Mutations of a nanobody directed at a Mycoplasma DUF1934 protein

The target was a DUF1934 domain-containing protein from Mycoplasma, or possibly one domain of it. Its binding site consisted mostly of strands bearing hydrophobic and polar side chains, together with neighbouring loops.

Target sequence: MSKKITFVSNINHNGDTQEISFEAAVEITTYEGFTVYEFKEPNMNVMNRIEIAPEYANIFAGPSTINLELNKTIAIQYETPQGILLLDSYLEEMDCTDENNVKFQYTLSQQDQIVGRYNITLKIEG

Starting nanobody: EVQLVESGGGLVQAGGSLRLSCAASGSTLSNNLLRWYRQAPGKQRELVASINGGGSTNYVDSVKGRFTISRDNAENTLYLQMNSLKPEDTAVYYCWDQASPYVPLYYWGQGTQVTVSS

Structure prediction before any mutation:
């Protein structure tokens, strides 16, 4: 049986708390010091690639990339059907000591205003 | 290009029923978290109902037992069944789609008017 990821994103946007979760088949590899998780997101049927290292995370979801670096602000451009979102990312916490249970937390800001906080959990079984 | 389009609004007498529909044009509604909001004249937009990918629902207290949110995956359509309508339900109703688990990407519909006469 292939490995399975349980993905959870807990989102806080100005007190509005949201949770997105799903399960998918996952391929796990290593690339240049990253642990790489690749899976097809079932709701939008888009390949997701998440690269995890102790001080970095990179999220590739369709044509768009979110670069995260621990305790640093990174400017990113996120493509949407309605245009490009200009965001500043800030990775607040990364726990990747267990490759089968990864947790990280980041904020996204626009014009120095936090527009959301995201708590991502990757749990691997199989 | 993604546009959410609401339909099914109109004028109805108090105690009546309406079913609102919301569909995405040019794409598929996400099944992450979908919501209905409403805005009455002179008031702030308020959450009415939500449904997540697992089918769990939540409602504002004022509509519990009267409104039902649902999704039809085969038709890619979000619904709001509104029963026992009251004049206080008069508002523009908007659907809302949380399109990404990673970024603040939300889609809003342009709204459909519901008017409940006494």
């Amino acid at each position: 049986m292939s490995k399975k990821i349980t993905f959870v994103s807990n989102i806080n946007h100005n007190g509005d708390t949201q949770e997105i979760s799903f399960e998918a088949a996952v391929e796990i590899t290593t690339y240049e010091g990253f642990t790489v998780y690749e899976f097809k997101e079932p709701n939008m049927n888009v390949m997701n690639r998440i690269e995890i290292a102790p001080e970095y995370a990179n999220i590739f979801a369709g044509p768009s990339t979110i670069n995260l670096e621990l305790n640093k602000t990174i400017a990113i451009q996120y493509e949407t059907p309605q245009g490009i979102l200009l965001l500043d990312s800030y990775l607040e916490e990364m726990d990747c000591t267990d490759e089968n249970n990864v947790k990280f937390q980041y904020t996204l800001s626009q014009q120095d205003q936090i527009v959301g906080r995201y708590n991502i959990t990757l749990k691997i079984e199989g | 290009e993604v546009q959410l389009v609401e339909s099914g609004g109109g004028l109805v007498q108090a105690g009546g029923s309406l079913r609102l529909s919301c569909a995405a044009s040019g794409s598929t509604l996400s099944n992450n978290l979908l919501r209905w909001y409403r805005q009455a004249p002179g008031k702030q937009r308020e959450l009415v109902a939500s449904i997540n990918g697992g089918g769990s629902t939540n409602y504002v207290d004022s509509v519990k037992g009267r409104f039902t949110i649902s999704r039809d995956n085969a038709e890619n359509t979000l619904y709001l069944q509104m029963n026992s309508l009251k004049p206080e339900d008069t508002a523009v109703y908007y659907c809302w789609d949380q399109a990404s688990p990673y970024v603040p990407l939300y889609y809003w519909g342009q709204g459909t008017q519901v008017t409940v006469s006494s």

Residues were numbered sequentially along each chain, without an antibody numbering scheme. All structures and outcomes were computed, and none was measured in a laboratory. Each step mutated the incumbent, the best nanobody so far, and was compared with it.

1. Gln98Trp with Pro101Leu, both in CDR3, gave a large predicted loss of affinity. Trp98 exchanged a hydrogen bond to target Gln18 for packing against target Ile11, His13 and Ile20. Leu101 reached target Phe22 but lacked the proline's contacts with target Phe7 and Ile20 and its backbone bond to target Ser9. The added bulk apparently did not compensate.

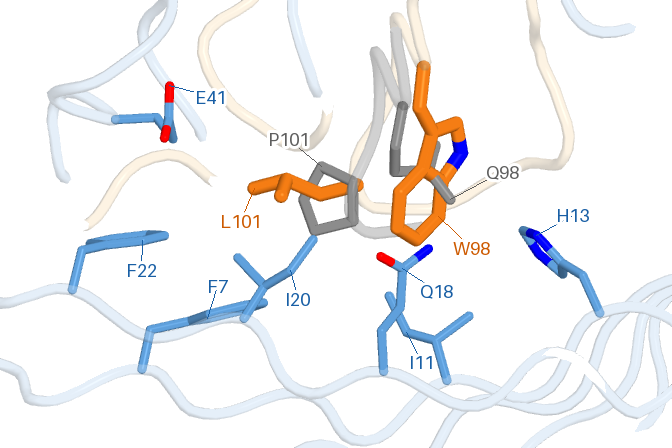
Gln98Trp and Pro101Leu near target Phe7, Gln18, Ile20 and Phe22, with old side chains gray, new ones orange and target residues blue. Dashes in these pictures mark polar contacts in a single prediction; the discussion ignores those that don't recur across predictions.

2. Asn31Phe in CDR1 and Tyr106Arg in CDR3 were expected to reduce affinity greatly. Phe31 lay against target Phe22 and Pro42 instead of Asn43, while Arg106 preserved the hydrogen bond to target His13. Binder Val2, Asn32 and Tyr102 lost packing contacts, suggesting a wider disturbance.

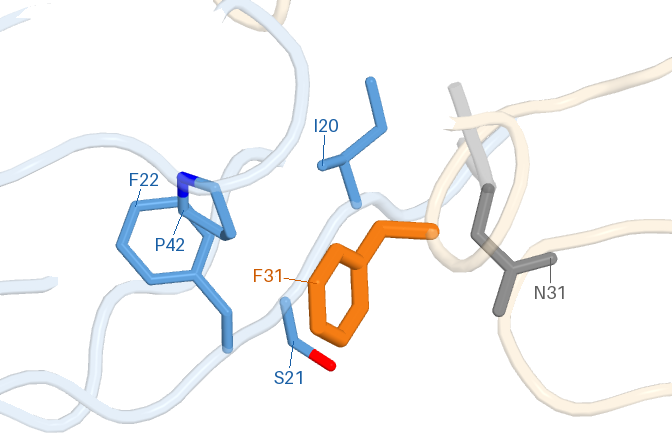
Asn31Phe near target Phe22 and Pro42, with the old binder superimposed on the new pose.

3. For Tyr102Ala alone, the predicted effect was strongly negative. The CDR3 tyrosine had occupied a pocket formed by target Phe7, Ile50, Ile59, Ala61 and Ile66, hydrogen bonding to target Asn48. With alanine, no reliable complex was modelled, implying that the ring served as an anchor.

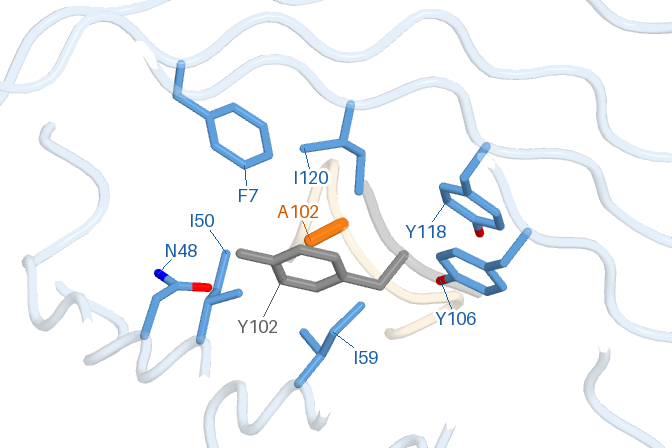
Tyr102Ala among target Phe7, Asn48, Ile50 and Ile59.

4. Tyr102Phe with Tyr106Gln produced a predicted gain and became the incumbent. Phe102 gave up target Asn48 but retained the hydrophobic pocket and a backbone bond to target Tyr106, and added target Ile120. Binder Gln106 still bonded to target His13, though binder Gln98 lost its bond to target Gln18. A nonpolar ring may have suited the pocket better, but neither mutation was tested alone.

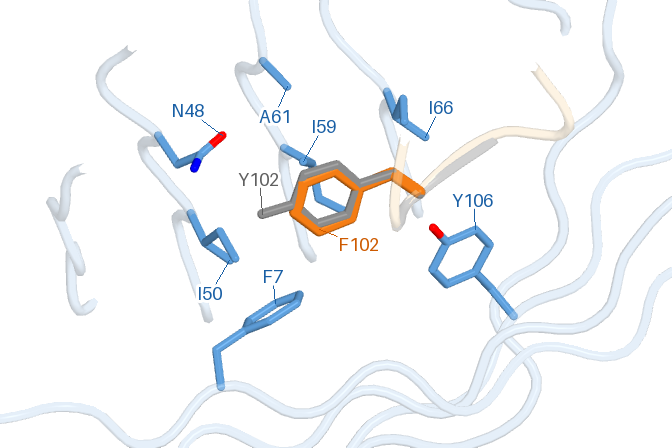
Tyr102Phe among target Phe7, Asn48, Ile50, Ile59 and Ile66.

5. Leu33Ala in CDR1 and Pro104Arg in CDR3 brought a large predicted loss. Ala33 no longer touched target Gln18. Arg104 kept the proline's contact with target His13, added target Ile11 and made a backbone bond to target Tyr118. However, the salt bridge from binder Arg35 to target Asp16 and the bond from binder Gln106 to target His13 disappeared, probably outweighing these additions.

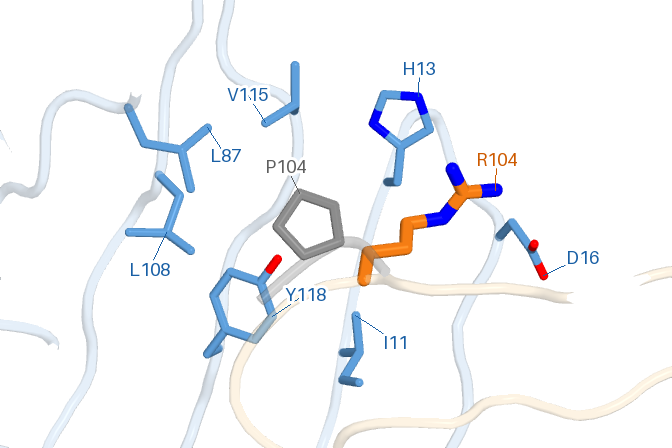
Pro104Arg near target Ile11, His13 and Tyr118.

6. Leu33Gln and Arg35Tyr were expected to reduce affinity sharply. The original CDR1 residues had packed against target Gln18 and paired with target Asp16, respectively, and the variant could not be placed with confidence. Tyrosine lacks the charge needed for that salt bridge, a plausible cause.

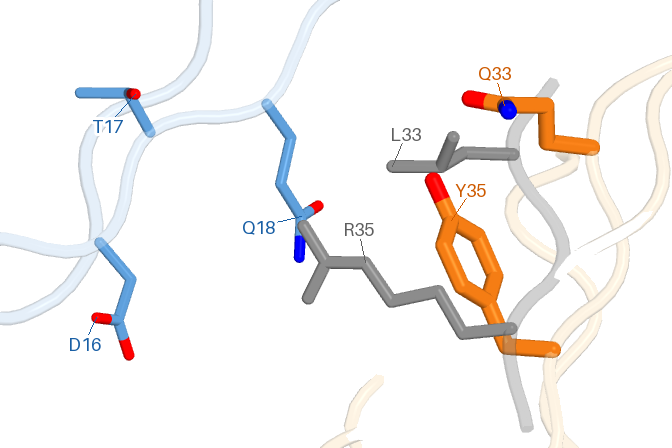
Leu33Gln and Arg35Tyr beside target Asp16 and Gln18.

7. Leu33Asn alone was expected to enhance affinity and was carried forward. Where leucine had only packed against target Gln18, asparagine hydrogen bonded to it and to the backbone of target Glu19. Binder Gln98 also regained its bond to target Gln18. The short amide evidently matched this polar stretch of strand.

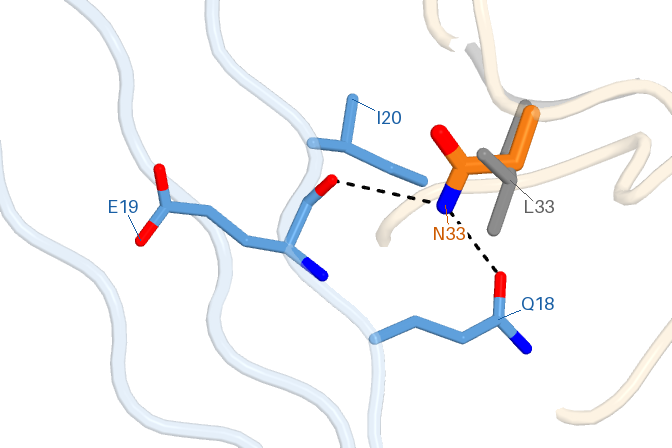
Leu33Asn beside target Gln18 and Glu19.

8. The predicted effect of Arg35Leu with Tyr107His was strongly negative. The binding mode became uncertain, leaving no contacts to compare. Binder Tyr107 in CDR3 had only grazed target Pro81 and Gln82, so removing the charge that paired with target Asp16 seemed the likelier cause.

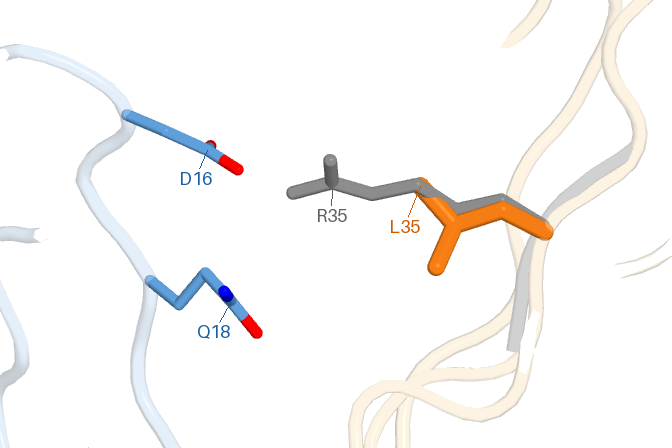
Arg35Leu near target Asp16 and Gln18, with the variant superimposed on the earlier pose.

9. Leu29Phe with Pro104Ile led to a large predicted loss. Leu29 in CDR1 had made no stable contact, whereas Pro104 had rested against target His13. No dependable pose emerged. Proline restricts the backbone, so its removal may have loosened CDR3.

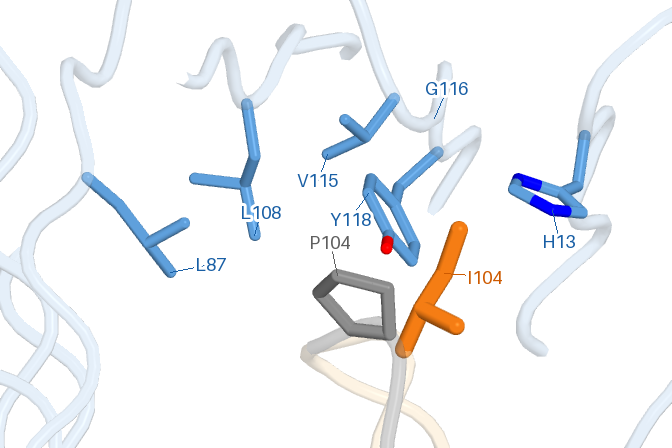
Pro104Ile near target His13, Leu108 and Val115.

10. Leu29Phe with Gln106Tyr was expected to reduce affinity. Phe29, like leucine, did not engage the target. Binder Tyr106 kept the bond to target His13 and added packing against it. Binder Ser30 gained contact with target Met44, while binder Asn32 left target Ile20. These small shifts did not explain the result.

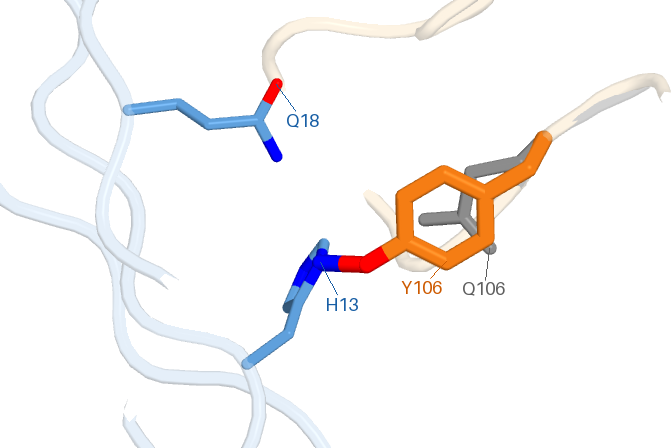
Gln106Tyr near target His13 and Gln18.

11. For Ser30His with Val103Gly, the predicted effect was negative. His30 in CDR1 packed against target Met44, which serine had only brushed. In CDR3, however, glycine surrendered the valine's close fit against target Ile66, Tyr78 and Leu108, probably leaving that hydrophobic patch underfilled.

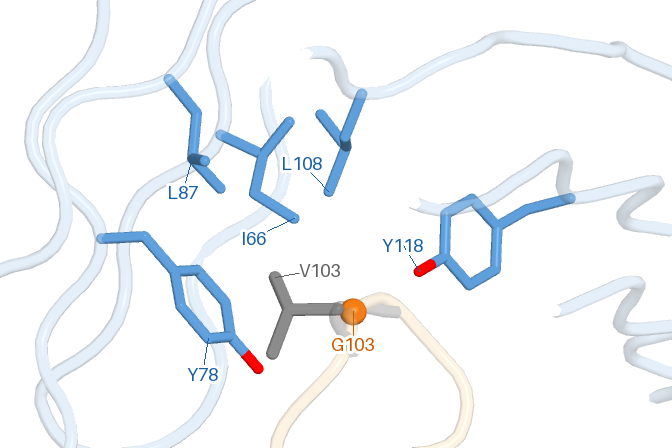
Val103Gly near target Ile66, Tyr78 and Leu108.

12. Ser27Glu with Leu29Phe yielded a predicted gain, and both passed into the incumbent. Neither CDR1 position held a persistent target contact before or after. Nearby, binder Ser30 gained a hydrogen bond to target Glu41 and packing against Met44, and binder Asn31 met target Phe22, although binder Asn32 lost target Ile20. The benefit was presumably indirect, through loop shape, and could not be assigned to either mutation.

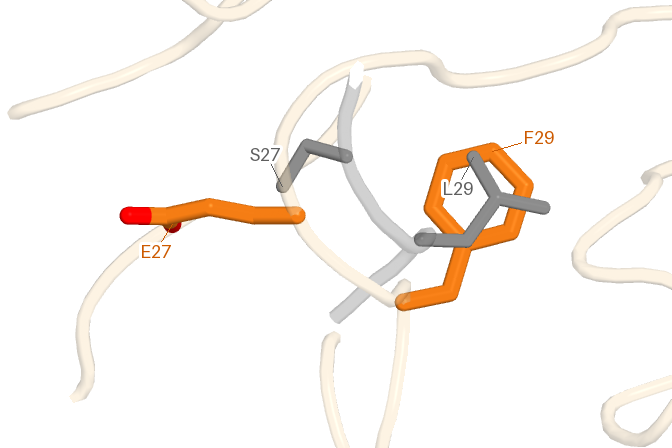
Ser27Glu and Leu29Phe, with no target residue close enough to be drawn.

13. Gln98Leu with Val103Asp resulted in a predicted loss. Leu98 packed against target Gln18 and Ile20 but forfeited hydrogen bonds to target His13 and Gln18. Asp103 replaced hydrophobic packing with bonds to target Ser64 and Tyr78 and a backbone bond to target Tyr118, and binder Phe102 lost target Ile66. Placing a charge in this nonpolar patch was probably costly.

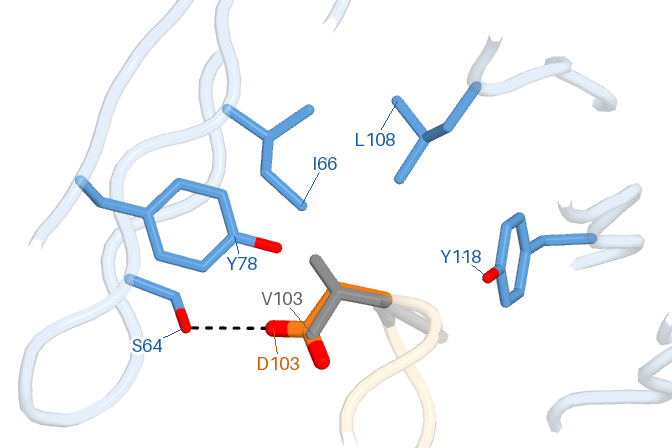
Val103Asp among target Ser64, Ile66, Tyr78 and Leu108.

14. Arg35Leu with Pro101Asn was expected to reduce affinity severely. The pair removed both the charge facing target Asp16 and the ring that lay against target Phe7 and Ile20. Either change could have accounted for the absence of a well-defined complex.

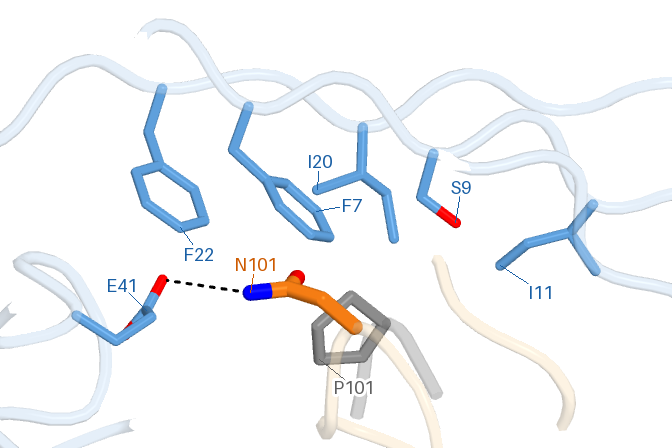
Pro101Asn near target Phe7, Ser9 and Ile20.

15. A large predicted loss followed Arg35Ser with Pro104Arg. Serine could not form the salt bridge to target Asp16, and arginine replaced a compact ring that had contacted target His13 and Val115. The modelled placement was unreliable, and the two effects could not be separated.

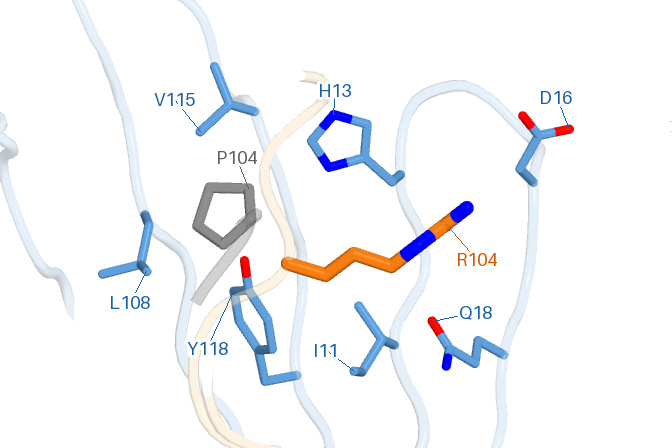
Pro104Arg near target His13, Asp16 and Val115.

16. Arg35Leu with Ser100Thr had a strongly negative predicted effect, and no trustworthy pose was obtained. Ser100 in CDR3 had made only glancing contact with target Ile11, Ile20 and Tyr78, and threonine was a conservative replacement, so suspicion again fell on the lost salt bridge.

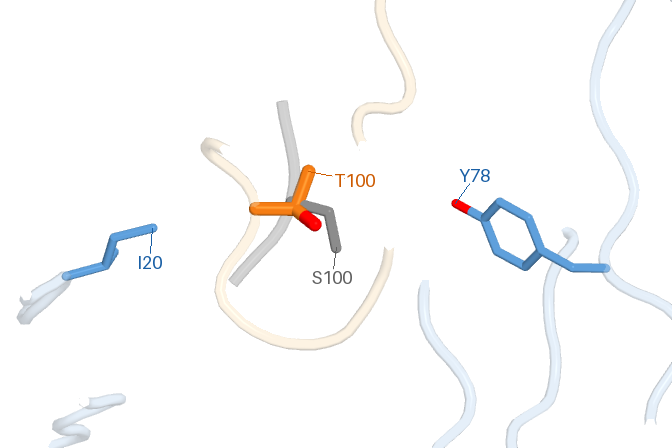
Ser100Thr near target Ile20 and Tyr78.

The best design was the incumbent from step 12, carrying Ser27Glu, Leu29Phe, Leu33Asn, Tyr102Phe and Tyr106Gln. Its interface was confidently modelled, and its predicted affinity was far better than that of the starting nanobody.

Final nanobody: EVQLVESGGGLVQAGGSLRLSCAASGETFSNNNLRWYRQAPGKQRELVASINGGGSTNYVDSVKGRFTISRDNAENTLYLQMNSLKPEDTAVYYCWDQASPFVPLQYWGQGTQVTVSS

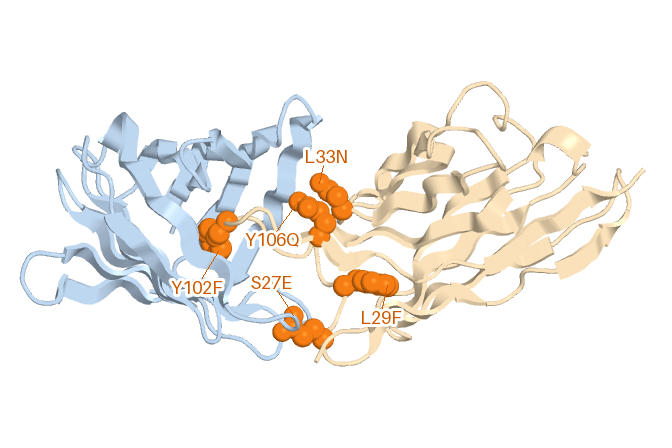
The whole final complex, with the target pale blue, the binder pale orange and side chains differing from the start as orange spheres.

The predictions favored a hydrophobic CDR3 core: an aromatic ring at binder position 102 in the pocket around target Phe7, Ile50 and Ile59, valine at 103 against target Ile66, Tyr78 and Leu108, and prolines at 101 and 104. Around it they favored matched polar groups, with binder Arg35 facing target Asp16, binder Asn33 bonding to target Gln18 and Glu19, and binder Gln98 and Gln106 bonding to target His13. Binder Glu27 and Phe29 appeared to help indirectly as a pair.

The clearest change to avoid was truncating the ring at 102. The predictions also disfavored every variant that replaced binder Arg35, Pro101 or Pro104, put a hydrophobic residue at 98, or put glycine or aspartate at 103, although each of those changes was tested only alongside another mutation.